Reading a nanobody interface, replacement by replacement

The target is a bacterial DUF2288 domain-containing protein, and the sequence here may be just one domain of it. Its site brings together helices, nonpolar strand residues and a loop carrying an aspartate.

Target sequence: MQDIKDKLAEDIADIEWKDLIPHSQRDAIIVVTPHLDLLDVGVAIASDNTQSVQHWISESLIYKPSAQQLSNWNAQPDTKFSTLIVQPFVLVAQSD

Starting nanobody (VHH) sequence: EVQLVESGGGLVQPGGSLRLSCAASGFTFSDSRMSWVRQAPGKGLEWIGRIGFFDFEEYNPSLKSLVTISRDNSKNTLYLQMNSLRAEDTATYYCATRLYGGGGSSMDYWGQGTTVTVSS

Predicted structure:
């Protein structure tokens, strides 16, 4: 568990939306709300922590972006995200 | 108690289509990781695909063009749509799930299976 967390922490990167567009086109983008730690969500998904992931989805704390969010980001492709890839998903948190 | 019950199997002509159902109870169904697996007579288990978090679907590449997995959370039911069926698709079809974390590829719970026979 801690080894996975340390490895995933090294993979967090700041990425502009323009470079995330291919992932949005395959419906792989998962938005993580500011109330959650991006790394904690990544660890839970990578370790198959079904109860935590189900809870966060049910509370809308992690979610697929809405059509409006995608449209807004496509119009402002320099928008920056903290990003963590946990295949098949790409987890993003907007830096605002 | 966790229960998985498959239905919808039967005899079908080559080239035909069939939809299998898996009724689930005893656990939180939405965003649970659910799989379809089949076993042809005298053969080992063959993974067909799964549906998991955010309804993300993954398929065995050799079967991807022939099958579609879906689910209806209001009915706690998992589906397997099969098209263009061939004699080699004759098998017992199982639904299965993993409910708790941990590594490995094994499933924690299995249904009893439903048999599909593809024959003229």
């Amino acid at each position: 568990m801690q080894d996975i967390k340390d490895k995933l922490a090294e993979d967090i990167a700041d990425i502009e939306w323009k470079d995330l567009i291919p992932h949005s086109q395959r419906d792989a983008i998962i938005v993580v709300t500011p109330h959650l730690d991006l790394l904690d969500v990544g660890v839970a998904i990578a370790s198959d922590n079904t109860q935590s992931v189900q809870h966060w989805i049910s509370e809308s704390l992690i979610y697929k972006p809405s059509a409006q969010q995608l449209s807004n980001w496509n119009a402002q492709p320099d928008t920056k995200f903290s990003t963590l890839i946990v295949q098949p998903f790409v987890l993003v948190a907007q830096s605002d | 108690e966790v229960q998985l019950v498959e239905s919808g199997g039967g005899l079908v002509q080559p080239g035909g289509s069939l939809r299998l159902s898996c009724a689930a109870s005893g656990f939180t169904f939405s965003d649970s990781r659910m799989s379809w697996v089949r076993q042809a007579p005298g053969k080992g288990l063959e993974w067909i695909g799964r549906i998991g978090f955010f309804d993300f679907e993954e398929y065995n590449p050799s079967l991807k063009s022939l099958v579609t997995i879906s689910r209806d959370n209001s009915k706690n039911t998992l589906y397997l749509q099969m098209n263009s069926l061939r004699a080699e698709d004759t098998a017992t079809y199982y639904c299965a799930t993993r409910l708790y974390g941990g590594g490995g590829s094994s499933m924690d719970y299995w249904g009893q299976g439903t048999t599909v026979t593809v024959s003229s």

All structures and binding effects here are computed, and none was measured in an experiment. Numbering runs sequentially along each chain and follows no antibody scheme.

At the start, the binder's CDR1 loop lies against Q54 and I57 on a target helix, while binder R33 forms a salt bridge with the loop aspartate, target D48. From CDR2, binder F53, F54 and F56 cover a largely nonpolar surface that includes target I30, V53, I57, P88 and F89. Every replacement is in the binder, and each mutant is compared with the parent sequence, meaning the best design so far.

What happens with S30A in CDR1?

Result: The replacement is predicted to be harmless, with no clear gain, so the parent sequence stays. Binder S30 hydrogen-bonds to target Q54 through its backbone, and alanine keeps that bond. The serine hydroxyl therefore seems dispensable.

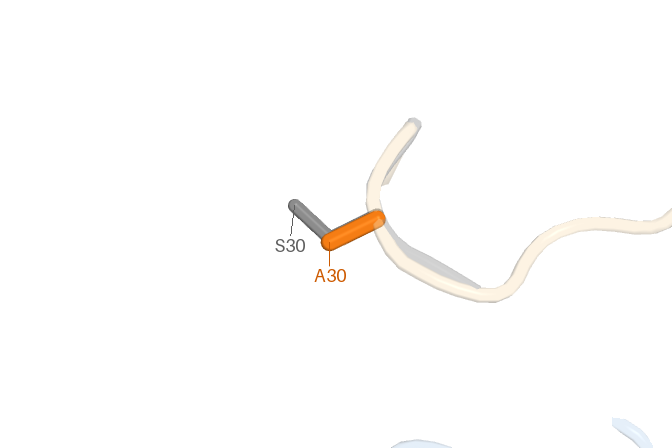
S30A, with the old side chain gray and the new one orange; target residues, blue in close-ups, are too distant to appear here. Throughout, dashed lines are the polar contacts of just the one model drawn; some don't hold up in repeat predictions, and the text doesn't count them.

How does R98D, in CDR3, fare?

Result: It is predicted to weaken binding greatly and is dropped. Binder R98 only grazes target D48, and the mutant cannot be placed reliably on the target. Putting a negative charge near that aspartate may cause repulsion, even where direct contact is slight.

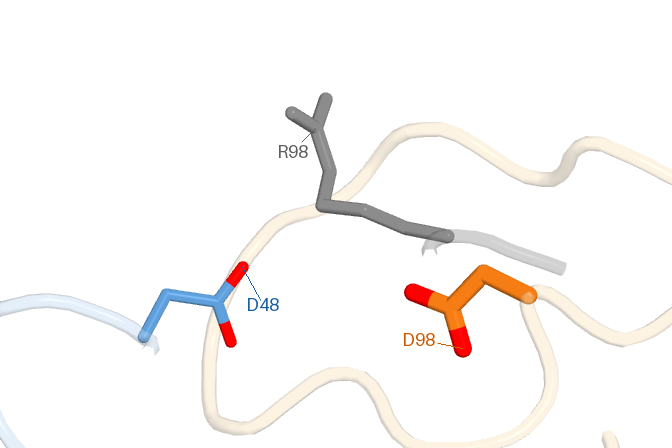
R98D beside target D48.

What does D31Y do in CDR1?

Result: This is a predicted loss, and aspartate stays. Binder D31 rests against target I57. Tyrosine might seem a natural partner for isoleucine, but the mutant has no dependable modelled position, so the contacts leave the loss unexplained.

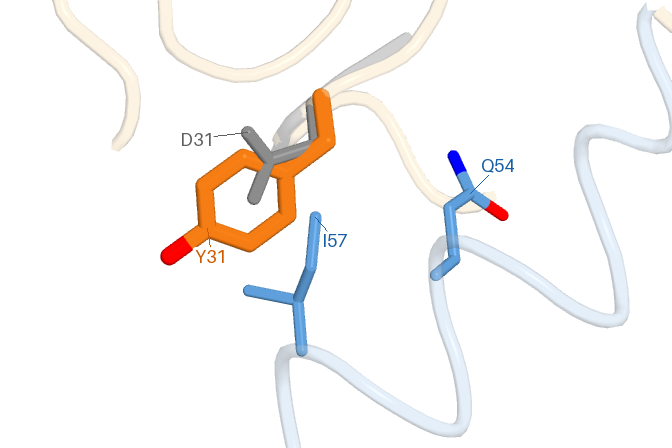
D31Y with target Q54 and I57.

What if F53K in CDR2 is combined with G102Q in CDR3?

Result: The mutant is predicted to bind far worse and is set aside. Binder F53 lies against target T50, V53 and F89, whereas binder G102 has no consistent partner. No convincing complex emerges after the change. A charged lysine on that largely nonpolar patch is a plausible cause, though losing a flexible glycine could also matter.

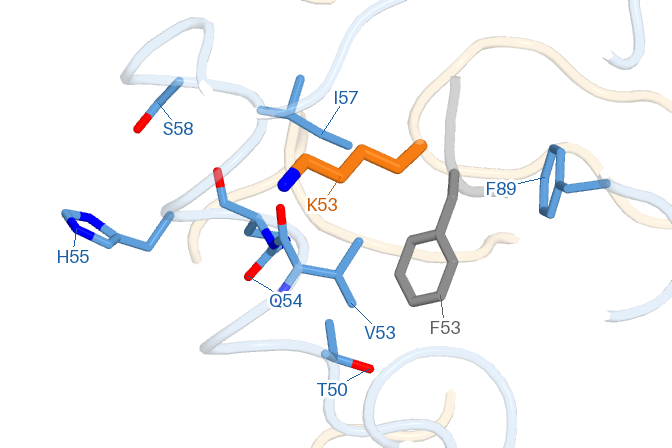
F53K laid onto the parent's pose, with nearby target residues including T50, V53 and F89.

Where does R33V, in CDR1, lead?

Result: It is predicted to strengthen binding, and this mutant becomes the parent sequence. Valine gives up arginine's salt bridge to target D48 and sits against target D48 and T50. Binder R50 now supplies the bridge, binder F53 also meets D48, and binder Y100 hydrogen-bonds to the backbone of target S47. Removing a long side chain appears to let its neighbours settle around the target loop.

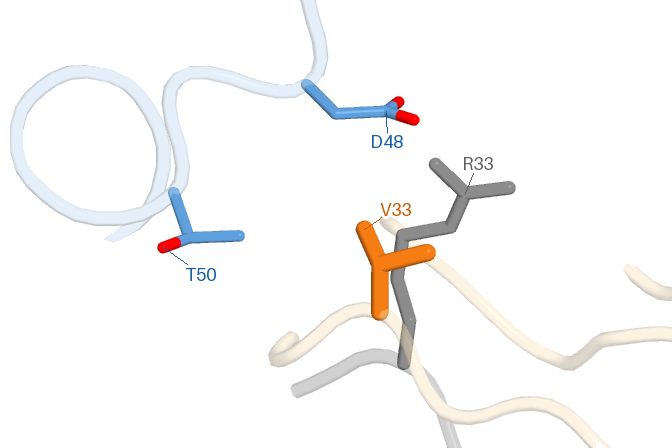
R33V next to target D48 and T50.

What follows from F53E and F56V together in CDR2?

Result: The pair is computed to be strongly unfavorable and is not kept. In the parent sequence, binder F53 now contacts target I45, D48, T50 and V53, while binder F56 covers target P88 and F89. The mutant's placement is uncertain. Glutamate would bring like charge toward target D48, and valine offers less surface than a ring, so either could contribute.

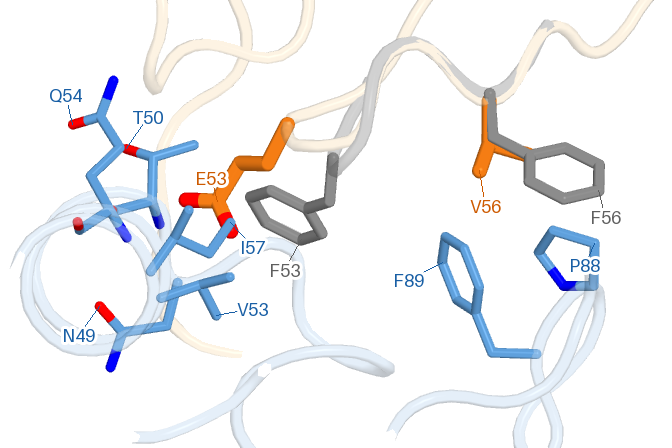
F53E and F56V laid onto the parent's pose, near target T50, V53, P88 and F89.

How about D31I with V33H, both in CDR1?

Result: A large loss is predicted, leaving the parent sequence in place. Binder D31 touches target I57, and binder V33 touches target D48 and T50, but the mutant finds no reliable arrangement. Histidine may fit poorly beside the target loop, although its effect cannot be separated from isoleucine's.

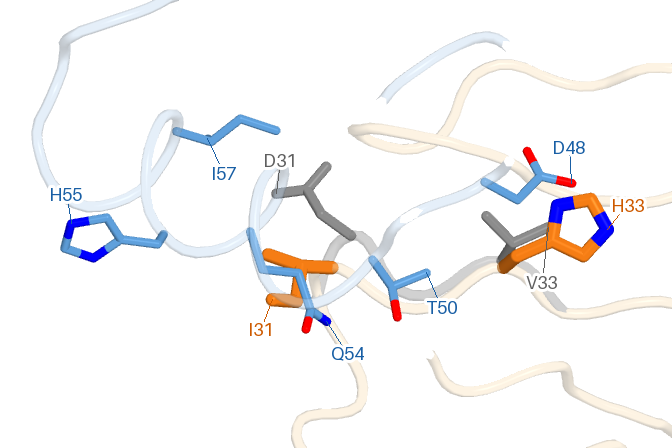
D31I and V33H overlaid on the parent's pose, with target D48, T50, Q54 and I57.

What comes of D31S in CDR1 plus Y100F in CDR3?

Result: Together they are predicted to be very harmful, and neither is retained. Binder Y100 lies against target D48 and N49 and hydrogen-bonds to the backbone of target S47 and D48. Phenylalanine lacks the hydroxyl for those bonds, which suggests a cause. However, serine also alters the residue facing target I57, and the mutant's own contacts are unresolved.

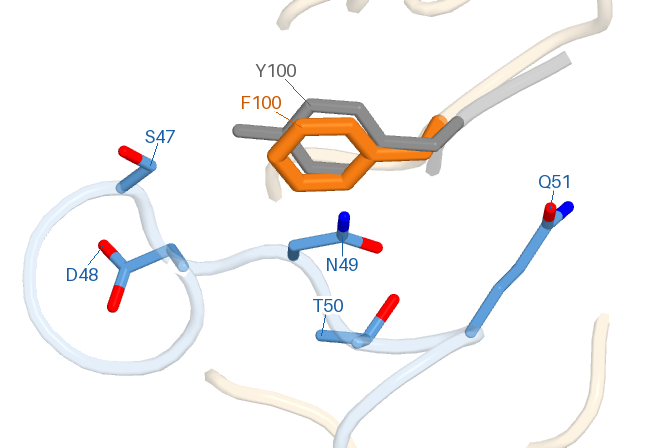
Y100F alongside target S47 through Q51.

And S30K in CDR1 with F54H in CDR2?

Result: Predicted binding is much weaker, so the parent sequence stands. Binder S30 bonds to target Q54 through its backbone, while binder F54 nestles among target I30, I57, I62, Y63, K64 and F89. The mutant yields no trustworthy complex. The more polar histidine probably suits that pocket poorly, though lysine may share responsibility.

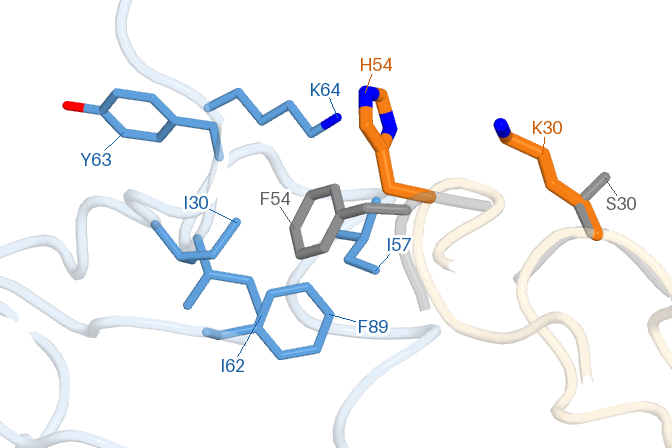
F54H and S30K laid onto the parent's pose, with target I30, I57, I62, Y63, K64 and F89.

What is the effect of pairing D31W with Y100N?

Result: This mutant is predicted to bind worse and is discarded. Tryptophan keeps the contact that aspartate makes with target I57. Asparagine only skims target D48 through Q51, without tyrosine's hydrogen bonds to the backbone. Its shorter reach may explain the loss, but neither replacement is tested alone.

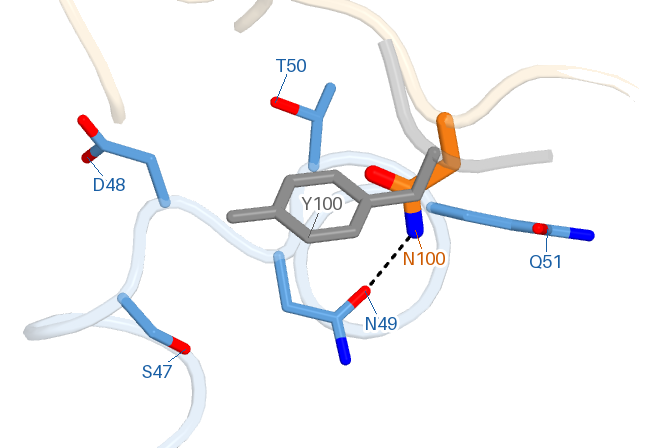
Y100N beside target S47 through Q51.

How do V33E in CDR1 and E57I in CDR2 work out?

Result: They are computed to be highly unfavorable and go no further. Binder V33 adjoins target D48 and T50, while binder E57 has no lasting contact with the target. With no reliable structure for the mutant, repulsion between the new glutamate and target D48 is only a reasonable guess.

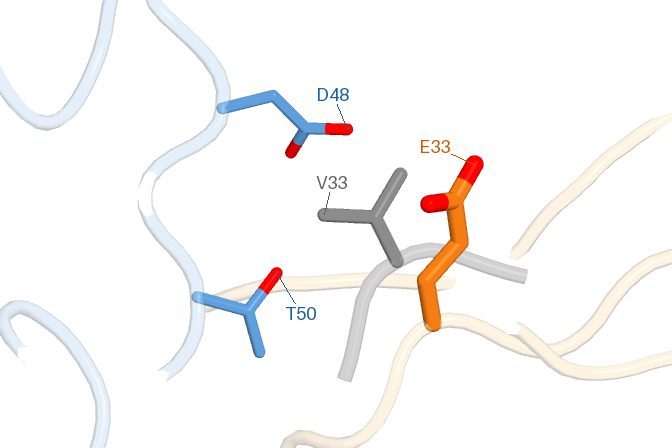
V33E near target D48 and T50.

What about F53I on its own?

Result: It is predicted to weaken binding sharply, and phenylalanine stays. The ring fits against target I45, D48, T50 and V53, whereas the isoleucine mutant has no well-defined placement. Both residues are hydrophobic, so the size or flat shape of the ring probably matters too.

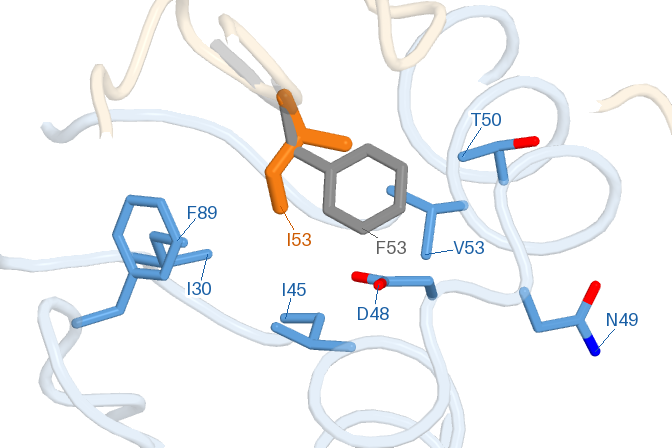
F53I among target residues including I45, D48, T50 and V53.

What do two leucines, V33L and F53L, bring?

Result: They bring a large predicted loss and are left behind. Binder V33 and F53 both meet target D48 and T50, and the mutant cannot be positioned with confidence. Enlarging one side chain while removing the neighbouring ring may spoil their shared fit, even though the surface stays nonpolar.

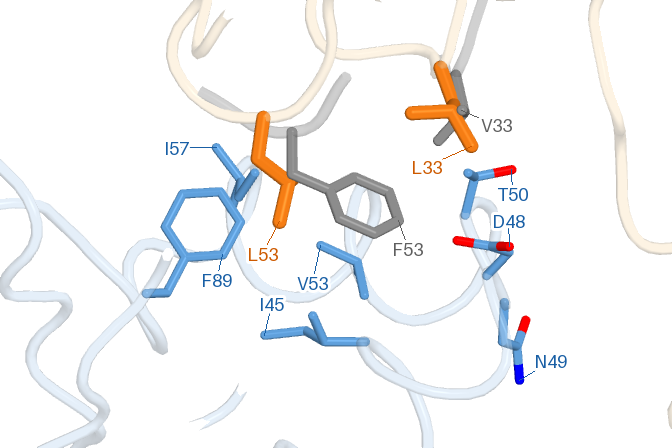
F53L and V33L, with target residues including I45, D48, T50 and V53.

How does CDR1 respond to T28K and D31N?

Result: The pair is predicted to be helpful, and both enter the parent sequence. Binder K28 keeps threonine's contact and backbone hydrogen bond with target Q54, and binder N31 still leans on target I57. These unchanged contacts do not explain the gain. A more positive loop might suit this acidic target, but neither replacement can be credited alone.

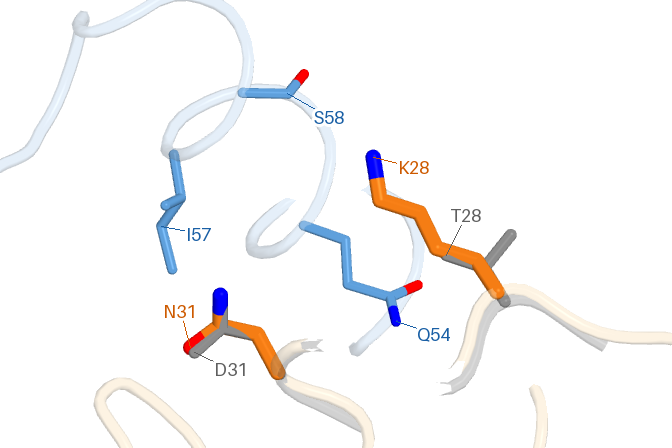
T28K and D31N facing target Q54, I57 and S58.

What happens when K28T accompanies N31G?

Result: The mutant is predicted to bind far worse, so binder K28 and N31 remain. Threonine preserves the interactions with target Q54, but glycine loses target I57 and merely brushes Q54. Binder Y100 gains a hydrogen bond to the backbone of target D48, evidently too little to compensate. Glycine's missing side chain or added flexibility is a likely factor, though lysine's removal may count as well.

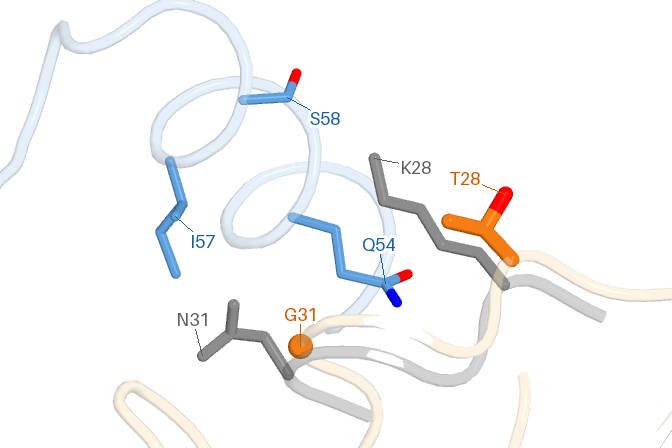
K28T and N31G with target Q54, I57 and S58.

What do R98T and S105Y do in CDR3?

Result: They give a predicted gain and are carried into the parent sequence. Beforehand, binder R98 scarcely reaches target T50 and binder S105 has no stable partner. Now the backbones of binder T98 and Y105 hydrogen-bond to target T50 and D48, respectively, and binder L99 pairs backbone to backbone with target T50 and Q51. Binder Y100 shifts onto target Q51, giving up its bond to target S47 and its packing against D48. Because the new bonds use the main chain, the replacements probably act by reshaping CDR3.

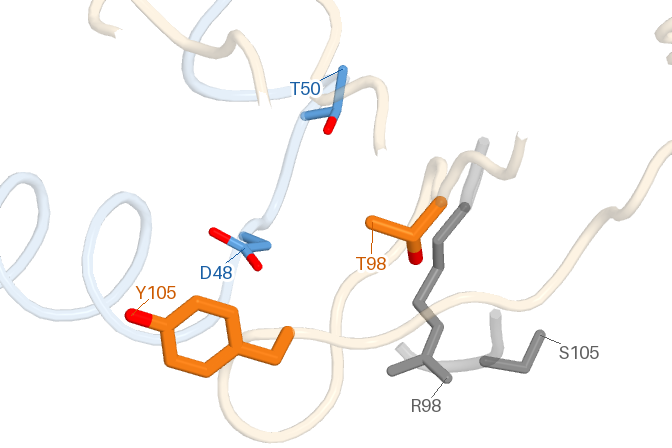
R98T and S105Y near target D48 and T50.

What if Y105S is made alone?

Result: This reversal is computed to be unfavorable, and tyrosine is kept. Serine loses the backbone bond to target D48, and the bonds from binder T98 and L99 to the target helix disappear too. That isolates a contribution from binder Y105 when T98 is present, perhaps through support of the loop's shape.

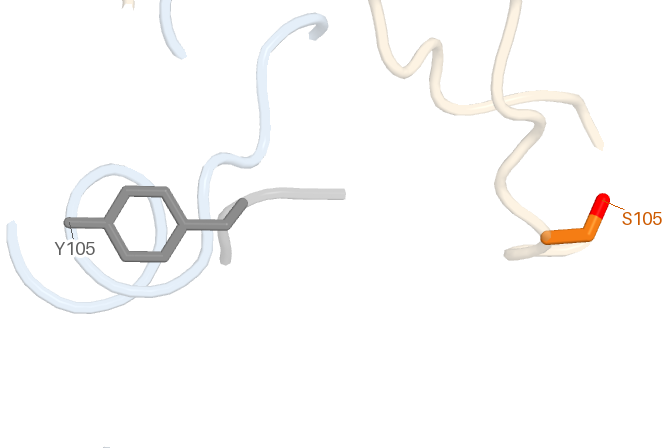
Y105S, with the old binder laid onto the new pose and no target residue near enough to draw.

How does L99T fare together with Y105K?

Result: The combination is predicted to be harmful and is not adopted. Binder L99's backbone bonds to target T50 and Q51 give way to a glancing touch, and lysine loses tyrosine's backbone bond to target D48. Also gone are binder T98's bond to target T50, binder Y100's contact with target Q51 and binder G101's backbone bond to target D48. Losses this widespread suggest a shift of the whole loop, which either replacement might cause.

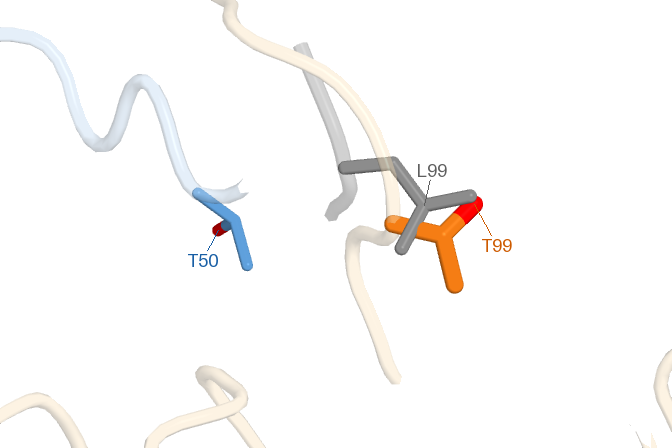
L99T beside target T50.

What does V33S change in CDR1?

Result: It is predicted to weaken binding greatly, and valine stays. By now binder V33 only lightly touches target D48 and T50, and serine makes no persistent contact. Yet binder R50's salt bridge to target D48 vanishes, as do binder L99's backbone bonds to target T50 and Q51. Valine may serve as a nonpolar support for the residues around it.

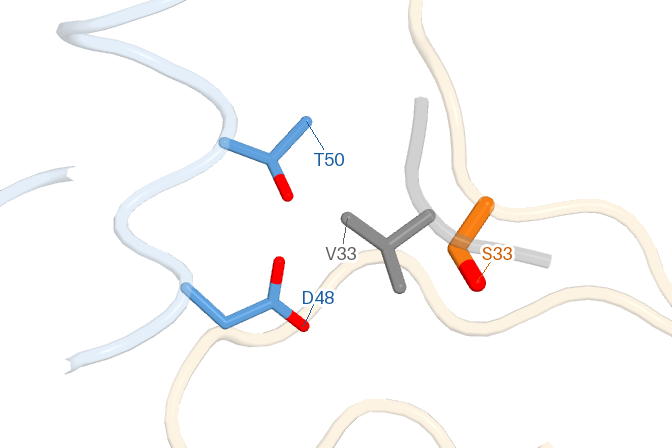
V33S with target D48 and T50.

The best design overall carries T28K, D31N, R33V, R98T and S105Y. It is predicted to bind far better than the starting nanobody, and its interface is modelled with confidence.

Final sequence: EVQLVESGGGLVQPGGSLRLSCAASGFKFSNSVMSWVRQAPGKGLEWIGRIGFFDFEEYNPSLKSLVTISRDNSKNTLYLQMNSLRAEDTATYYCATTLYGGGGYSMDYWGQGTTVTVSS

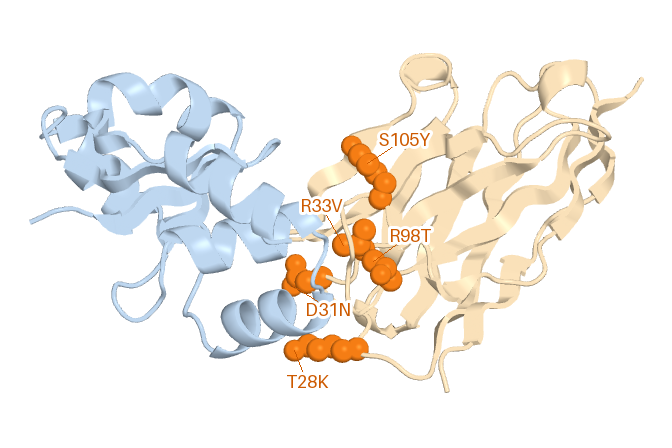
The whole final complex, with the target pale blue, the binder pale orange and side chains that differ from the start as orange spheres.

So what does this target want from a binder? The predictions favor phenylalanines in CDR2: binder F53 against target I45, D48, T50 and V53, binder F54 in the pocket around target I30, I57 and F89, and binder F56 over target P88 and F89. The case is clearest at binder position 53, where even isoleucine is a large predicted loss. The other rings are changed only in pairs of replacements.

Around target D48, the predictions favor a salt bridge from binder R50, with a compact, nonpolar valine at binder position 33. In CDR3 they favor T98, L99, Y100 and Y105, in a loop whose backbone, including binder G101 and G102, bonds to target S47, D48, T50 and Q51. Along target Q54 and I57 they favor binder K28 and N31 together, while binder position 30 accepts serine or alanine in the starting design.

The predictions argue against aspartate at binder position 98, serine at 33 or 105 and tyrosine at 31. With less certainty, since the evidence comes from paired replacements, they also disfavor glutamate at 33, glycine at 31, losing the tyrosine at 100, and charged or polar residues at 53 and 54. Even a side chain that hardly meets the target deserves care, because its neighbours' contacts may depend on it.